A methionine sits in a surface loop of the target, a biotin/lipoyl-containing protein from Methylobacterium, offering a flexible, oily side chain to the helical minibinder studied here. Every structure and every change in binding below is a computer prediction, not a measurement.

Target sequence: MIQINADPDSMPLPASRRPLFERLEAREAAMPDVRVSENLWSTGMLPEGILERWIVQDGARVQAGEAVAAVRIGEALHDIVSPAGGRLEVMACASEVVDPGCIIAEVHA

Starting binder sequence: QSLEDALLDFQEAVLESRFAGDPERARKRRRNIAIKRRIYAENREQLTKAWFVENFEEALRFVRRVFPRPSARIRRRMRAVERLIAQ

In the starting model, the binder's first and third helices gather around that methionine, the target's M45. The second helix runs past the rest of the loop, S42 to E48, and also reaches the target's E38, N39, D99 and P100. Each design makes one change to the binder and is compared with the running best, initially the starting sequence.

## Design 1: V14I

Problem: Is V14I an upgrade over the running best for predicted binding?

Solution: No, it is a large predicted downgrade. The binder's V14, on the first helix, lies against the target's M45. Isoleucine is only one carbon larger, yet the model can no longer place the binder with confidence. The space beside the methionine may have little room to spare.

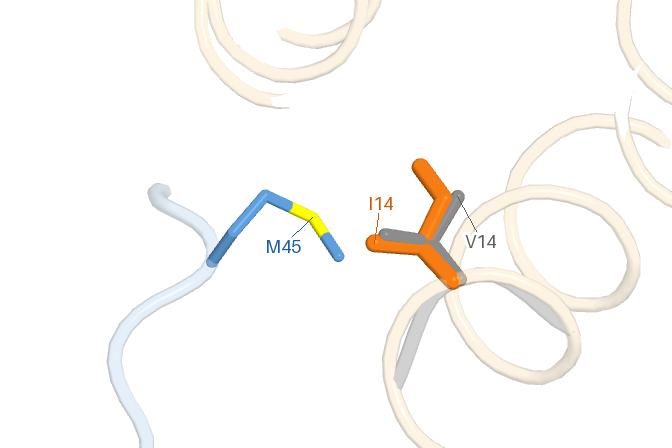
V14I beside the target's M45, with the variant overlaid on the earlier pose, the old side chain gray, the new one orange and target residues blue. These views use one predicted model apiece and draw its polar contacts as dashes; the description keeps to bonds found in a majority of the models.

## Design 2: I35N

Problem: Does I35N weaken the modelled interaction between binder and target?

Solution: Yes, the modelled interaction weakens. From the second helix, I35 rests on the target's E38 and P100. Asparagine yields no reliable pose, perhaps because a polar amide is a poor cover for a proline ring and the carbon stem of a glutamate.

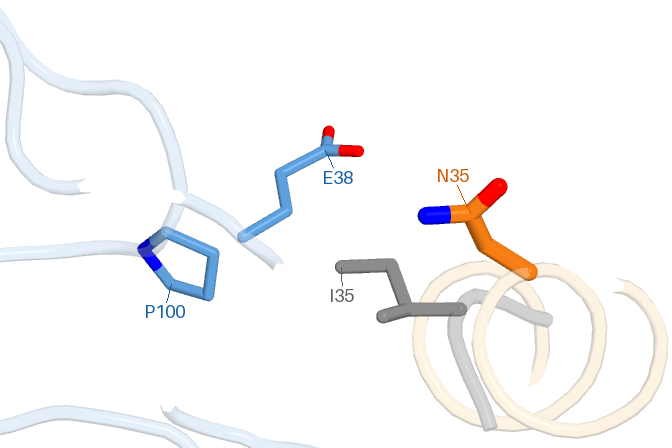
I35N overlaid on the earlier pose, with the target's E38 and P100.

## Design 3: N32S

Problem: Can I order N32S without worrying about losing predicted binding?

Solution: No, predicted binding drops sharply. The binder's N32, also on the second helix, touches the target's P47. With serine the binding arrangement becomes uncertain. The shorter side chain probably offers too little surface to the loop.

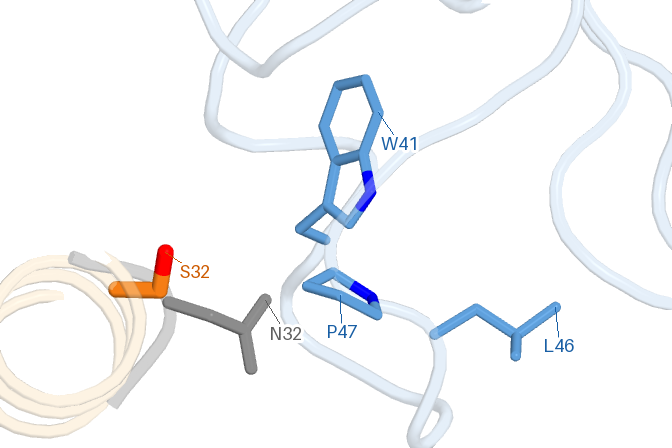
N32S overlaid on the earlier pose, near the target's W41, L46 and P47.

## Design 4: F62N

Problem: Up, down or flat: predicted binding after F62N?

Solution: Down, and by a lot. On the third helix, F62 lays its ring against the target's M45 and L46, both hydrophobic. Asparagine is smaller and prefers hydrogen-bonding partners, which plausibly explains why no dependable complex emerges.

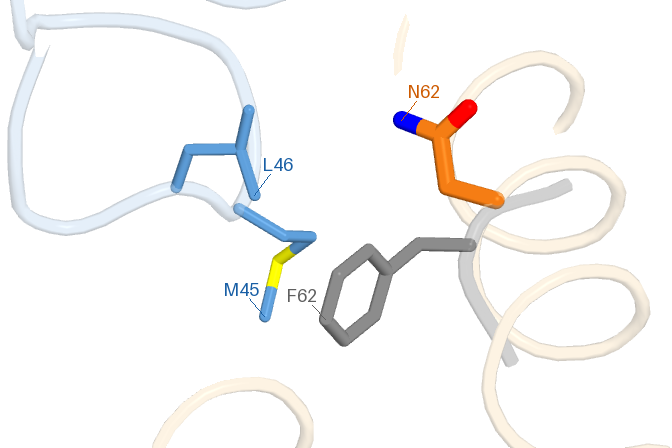
F62N overlaid on the earlier pose, with the target's M45 and L46.

## Design 5: I35K

Problem: Is I35K expected to increase the binder's affinity for the target?

Solution: No, a decrease is expected. Lysine could in principle pair with the target's E38, but the model settles on no convincing pose. As asparagine also fares poorly here, isoleucine's nonpolar packing on the target's E38 and P100 seems more useful than a polar or charged tip.

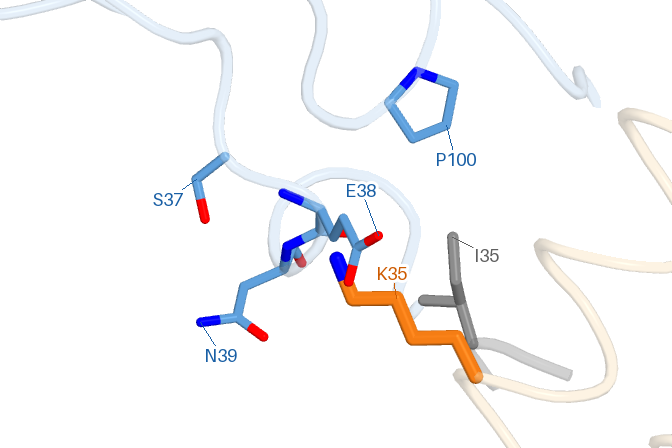
I35K overlaid on the earlier pose, among the target's S37, E38, N39 and P100.

## Design 6: K36T

Problem: Would you expect K36T to destabilise the complex?

Solution: Yes, the complex is predicted to be less stable. The second helix's K36 lies along the target's S42 and hydrogen-bonds to the backbone of its G44. Threonine leaves the binder's placement in doubt. It is probably too short to make that bond, and its branched shape is less suited to a helix.

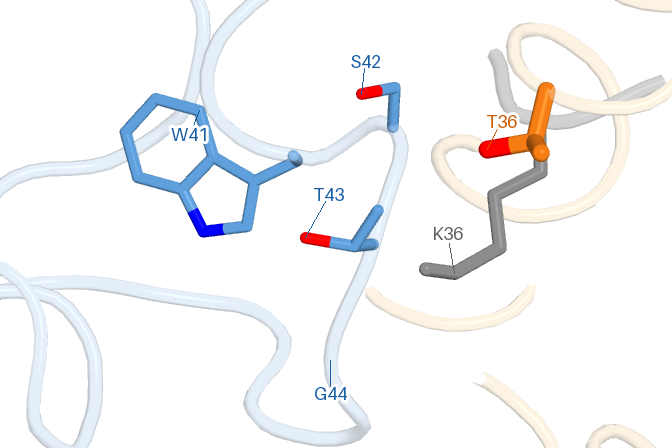
K36T overlaid on the earlier pose, beside the target's W41 to G44.

## Design 7: K28E

Problem: Judged by predicted binding, is K28E an upgrade over the running best?

Solution: No, the prediction is a major downgrade. K28, on the second helix, forms salt bridges with the target's E48 and D99. Glutamate would bring a negative charge up to those acids, likely turning attraction into repulsion, and no trustworthy pose is found.

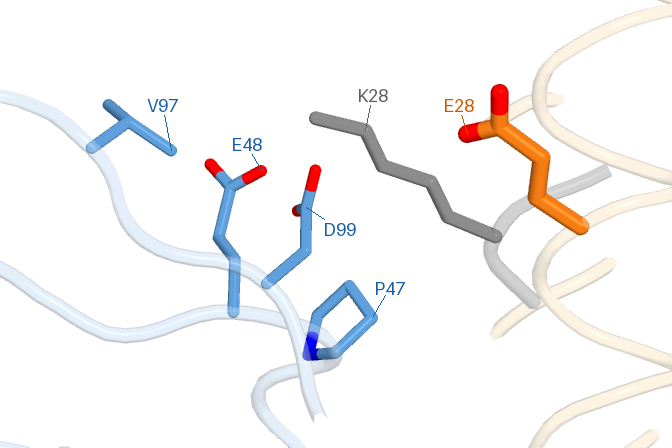
K28E overlaid on the earlier pose, with the target's P47, E48, V97 and D99.

## Design 8: N32F

Problem: Does N32F weaken the predicted interaction?

Solution: No, the predicted interaction tightens. Where asparagine meets only the target's P47, phenylalanine spreads across its W41, M45, L46 and P47. These side chains form a hydrophobic patch that an aromatic ring appears to cover well. The binder's R31 and K36 also gain hydrogen bonds to the target's backbone, at P100 and S42 respectively. N32F is carried forward into the running best.

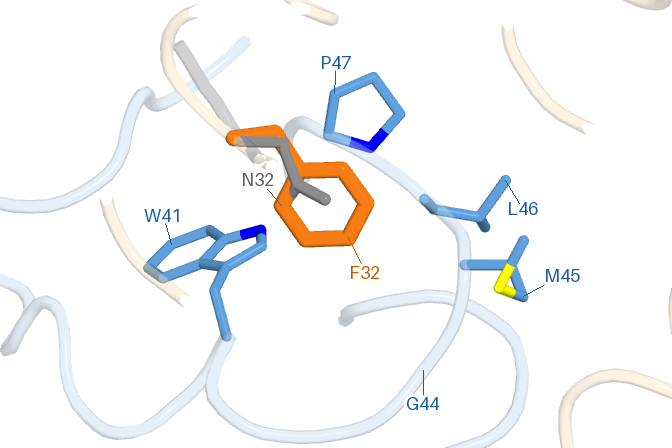
N32F with the old binder overlaid on the new pose, against the target's W41, G44, M45, L46 and P47.

## Design 9: V14M

Problem: Can I order V14M without putting predicted binding at risk?

Solution: No, binding is predicted to fall steeply. Methionine is longer and more pliable than the valine that touches the target's M45, but like isoleucine it gives no credible docking. Both replacements are hydrophobic and larger than valine, which suggests that size is the constraint.

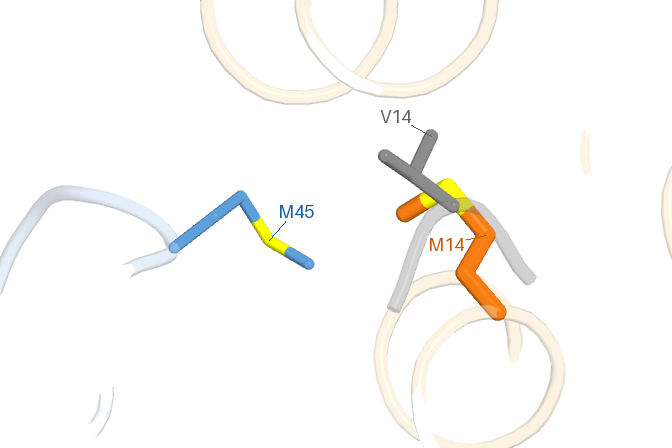
V14M next to the target's M45.

## Design 10: K36H

Problem: Does computed binding go up, go down or stay flat after K36H?

Solution: It goes far down. In the running best, K36 hydrogen-bonds to the target's backbone at S42 and G44, whereas histidine bonds to the backbone of the target's W41 instead. The binder's F32 loses the target's P47, and the binder's Y40 loses its bond to the target's S42 backbone. The binder's K28 picks up contact with that proline, apparently poor compensation. Neither histidine nor threonine seems able to stand in for lysine's long, flexible reach.

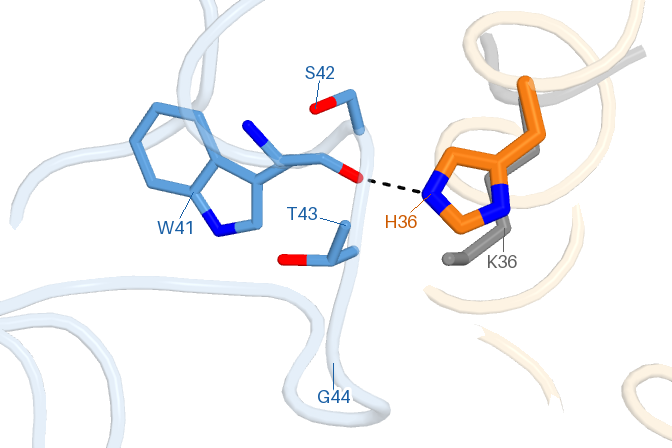
K36H alongside the target's W41, S42, T43 and G44.

## Design 11: R38M

Problem: Is R38M expected to raise affinity for the target?

Solution: No, a large decrease is expected. The binder's R38, on the second helix, makes a salt bridge with the target's E38. Methionine keeps a long side chain but has no charge, and the model finds no secure way to dock it. The ion pair is probably what matters here.

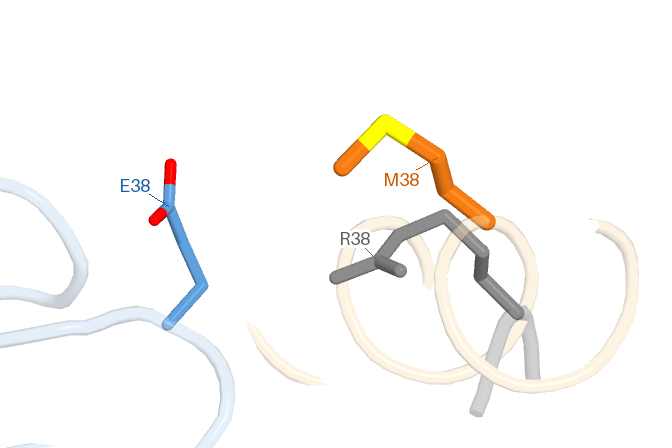
The binder's R38M change opposite the target's E38.

## Design 12: N55Q

Problem: Would you expect N55Q to make the complex less stable?

Solution: No, the model predicts a more stable complex. In the running best, N55 on the third helix touches the target's T43 and hydrogen-bonds to the backbone of its S42. Glutamine keeps the threonine contact but drops the bond, so the contacts do not explain the gain. The longer amide may simply sit more comfortably in the helix. N55Q joins N32F in the running best.

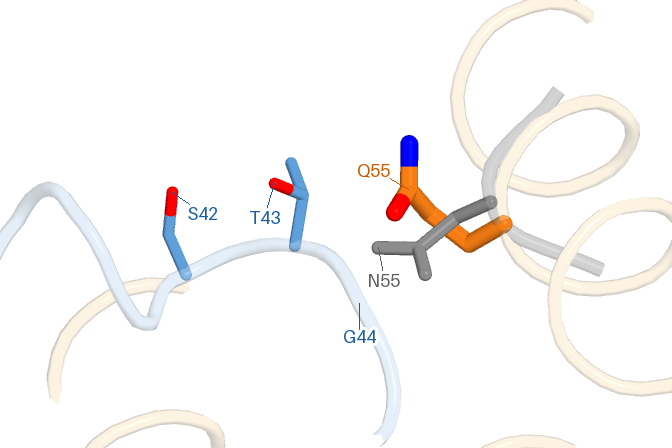
N55Q beside the target's S42, T43 and G44.

## Design 13: F32S

Problem: Is F32S a predicted upgrade over the running best?

Solution: No, it is a severe predicted downgrade. The change removes the ring that covers the target's W41, M45, L46 and P47, and the pose becomes unreliable. Serine trails asparagine at this position and phenylalanine beats both, consistent with a patch that rewards broad nonpolar coverage.

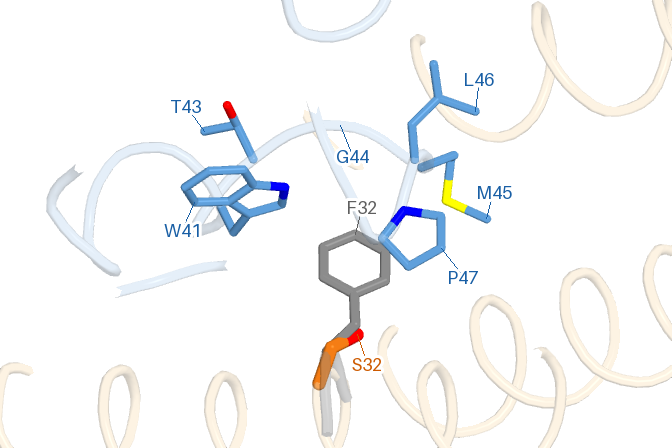
F32S overlaid on the earlier pose, near the target's W41 and T43 to P47.

## Design 14: A59I

Problem: Does A59I loosen the computed interaction with the target?

Solution: Yes, the computed interaction is weaker. Alanine and isoleucine both touch the target's M45 from the third helix, but the surroundings differ. The binder's Q11 gains a hydrogen bond to the target's G44 backbone, and the binder's K36 meets the target's T43. Meanwhile the binder's F19 and R31 lose their packing on the target's P47 and P100 respectively. Extra bulk beside the methionine may nudge the binder off those prolines.

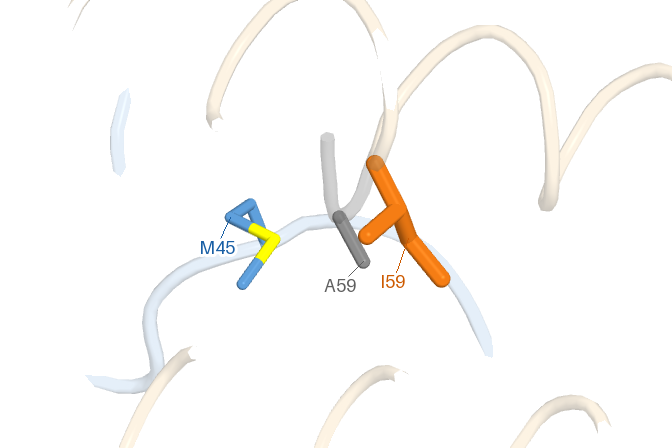
A59I against the target's M45.

## Design 15: R29L

Problem: Can I order R29L and expect binding to hold up?

Solution: No, binding is expected to drop. R29, on the second helix, only grazes the target's P47, and leucine makes no consistent contact with the target. The losses appear elsewhere: the binder's F19, R31 and F62 stop packing against the target's P47, P100 and L46 respectively. The effect is probably indirect, perhaps through how the binder's helices sit together.

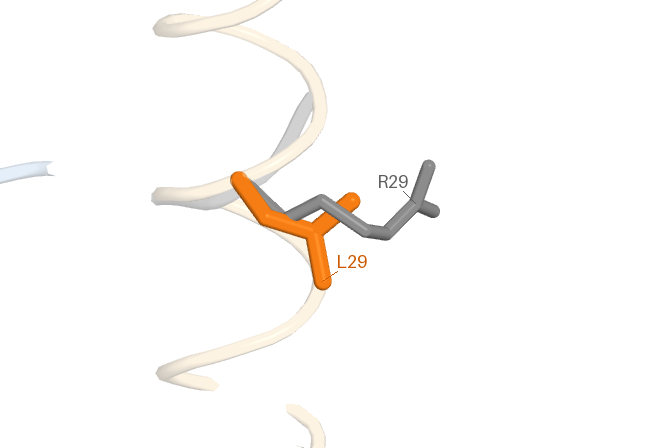
R29L with the old binder overlaid on the new pose and no target residue near enough to be drawn.

## Design 16: F62V

Problem: Up, down or flat: modelled binding after F62V?

Solution: Sharply down. Phenylalanine touches the target's M45 and L46, while valine reaches only the methionine. The binder shifts position, and its W51 comes to rest on the target's S42. Since nonpolar valine and polar asparagine both do badly, the ring's size and shape probably help to seat the binder.

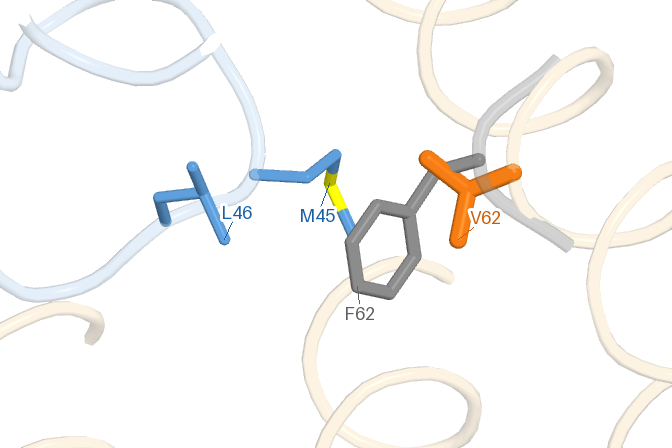
F62V with the target's M45 and L46.

## Design 17: R29A

Problem: Is R29A expected to increase the binder's affinity?

Solution: Yes, a large increase is expected. Alanine, like arginine, merely brushes the target's P47. The binder's K36 gains packing on the target's T43, and its Y40 on the target's S42, although its F62 loses the target's L46. These small shifts do not fully explain so large a gain. Given the loss with leucine, a small, helix-friendly residue may let the binder settle better than a bulky one does. R29A is carried forward.

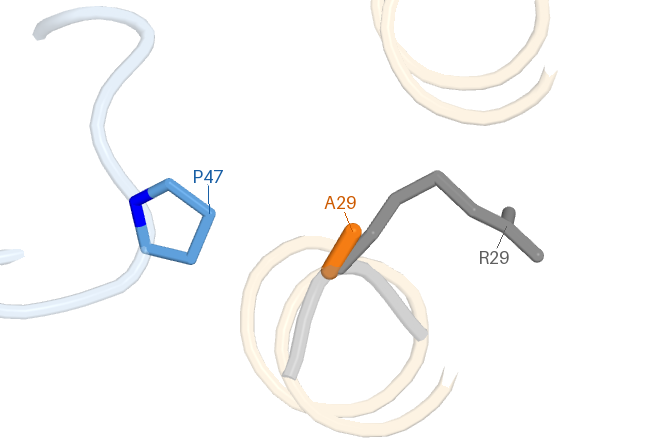
R29A near the target's P47.

## What the target asks of a binder

The best design overall combines R29A, N32F and N55Q. It is predicted to bind far better than the starting sequence, with a confidently modelled interface.

Final binder sequence: QSLEDALLDFQEAVLESRFAGDPERARKARRFIAIKRRIYAENREQLTKAWFVEQFEEALRFVRRVFPRPSARIRRRMRAVERLIAQ

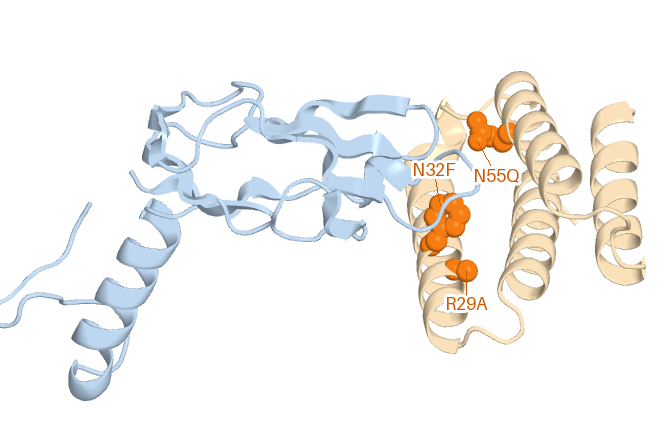
The whole final complex, with the target pale blue, the binder pale orange and the side chains that differ from the start shown as orange spheres.

The predictions favor a close hydrophobic fit around the target's M45. Phenylalanine at binder position 32 covers the target's W41 and M45 to P47, and phenylalanine at 62 is preferred to smaller residues, even though it need not touch the target's L46. The binder's V14 and A59 do best kept small. Its Q11 and L15 also meet the methionine and its F19 the target's P47, though these positions are untested.

Around that core, the predictions favor positive charges facing the target's acids: the binder's K28 toward E48 and D99, and the binder's R38 toward E38. The binder's R25 and R31 add salt bridges to those same patches. Binder position 35 is best served by nonpolar isoleucine over the target's P100. Along the target's S42 to G44, the preferred partners are lysine at 36 and glutamine at 55, both of which hydrogen-bond to the target's G44 backbone in the final model. At the rim, alanine suits binder position 29.

The predictions argue against crowding the target's M45 from binder positions 14 or 59, replacing either phenylalanine with something small, putting polar groups at 35, shortening 36, placing leucine at 29, and removing or reversing the charges that face the target's acids.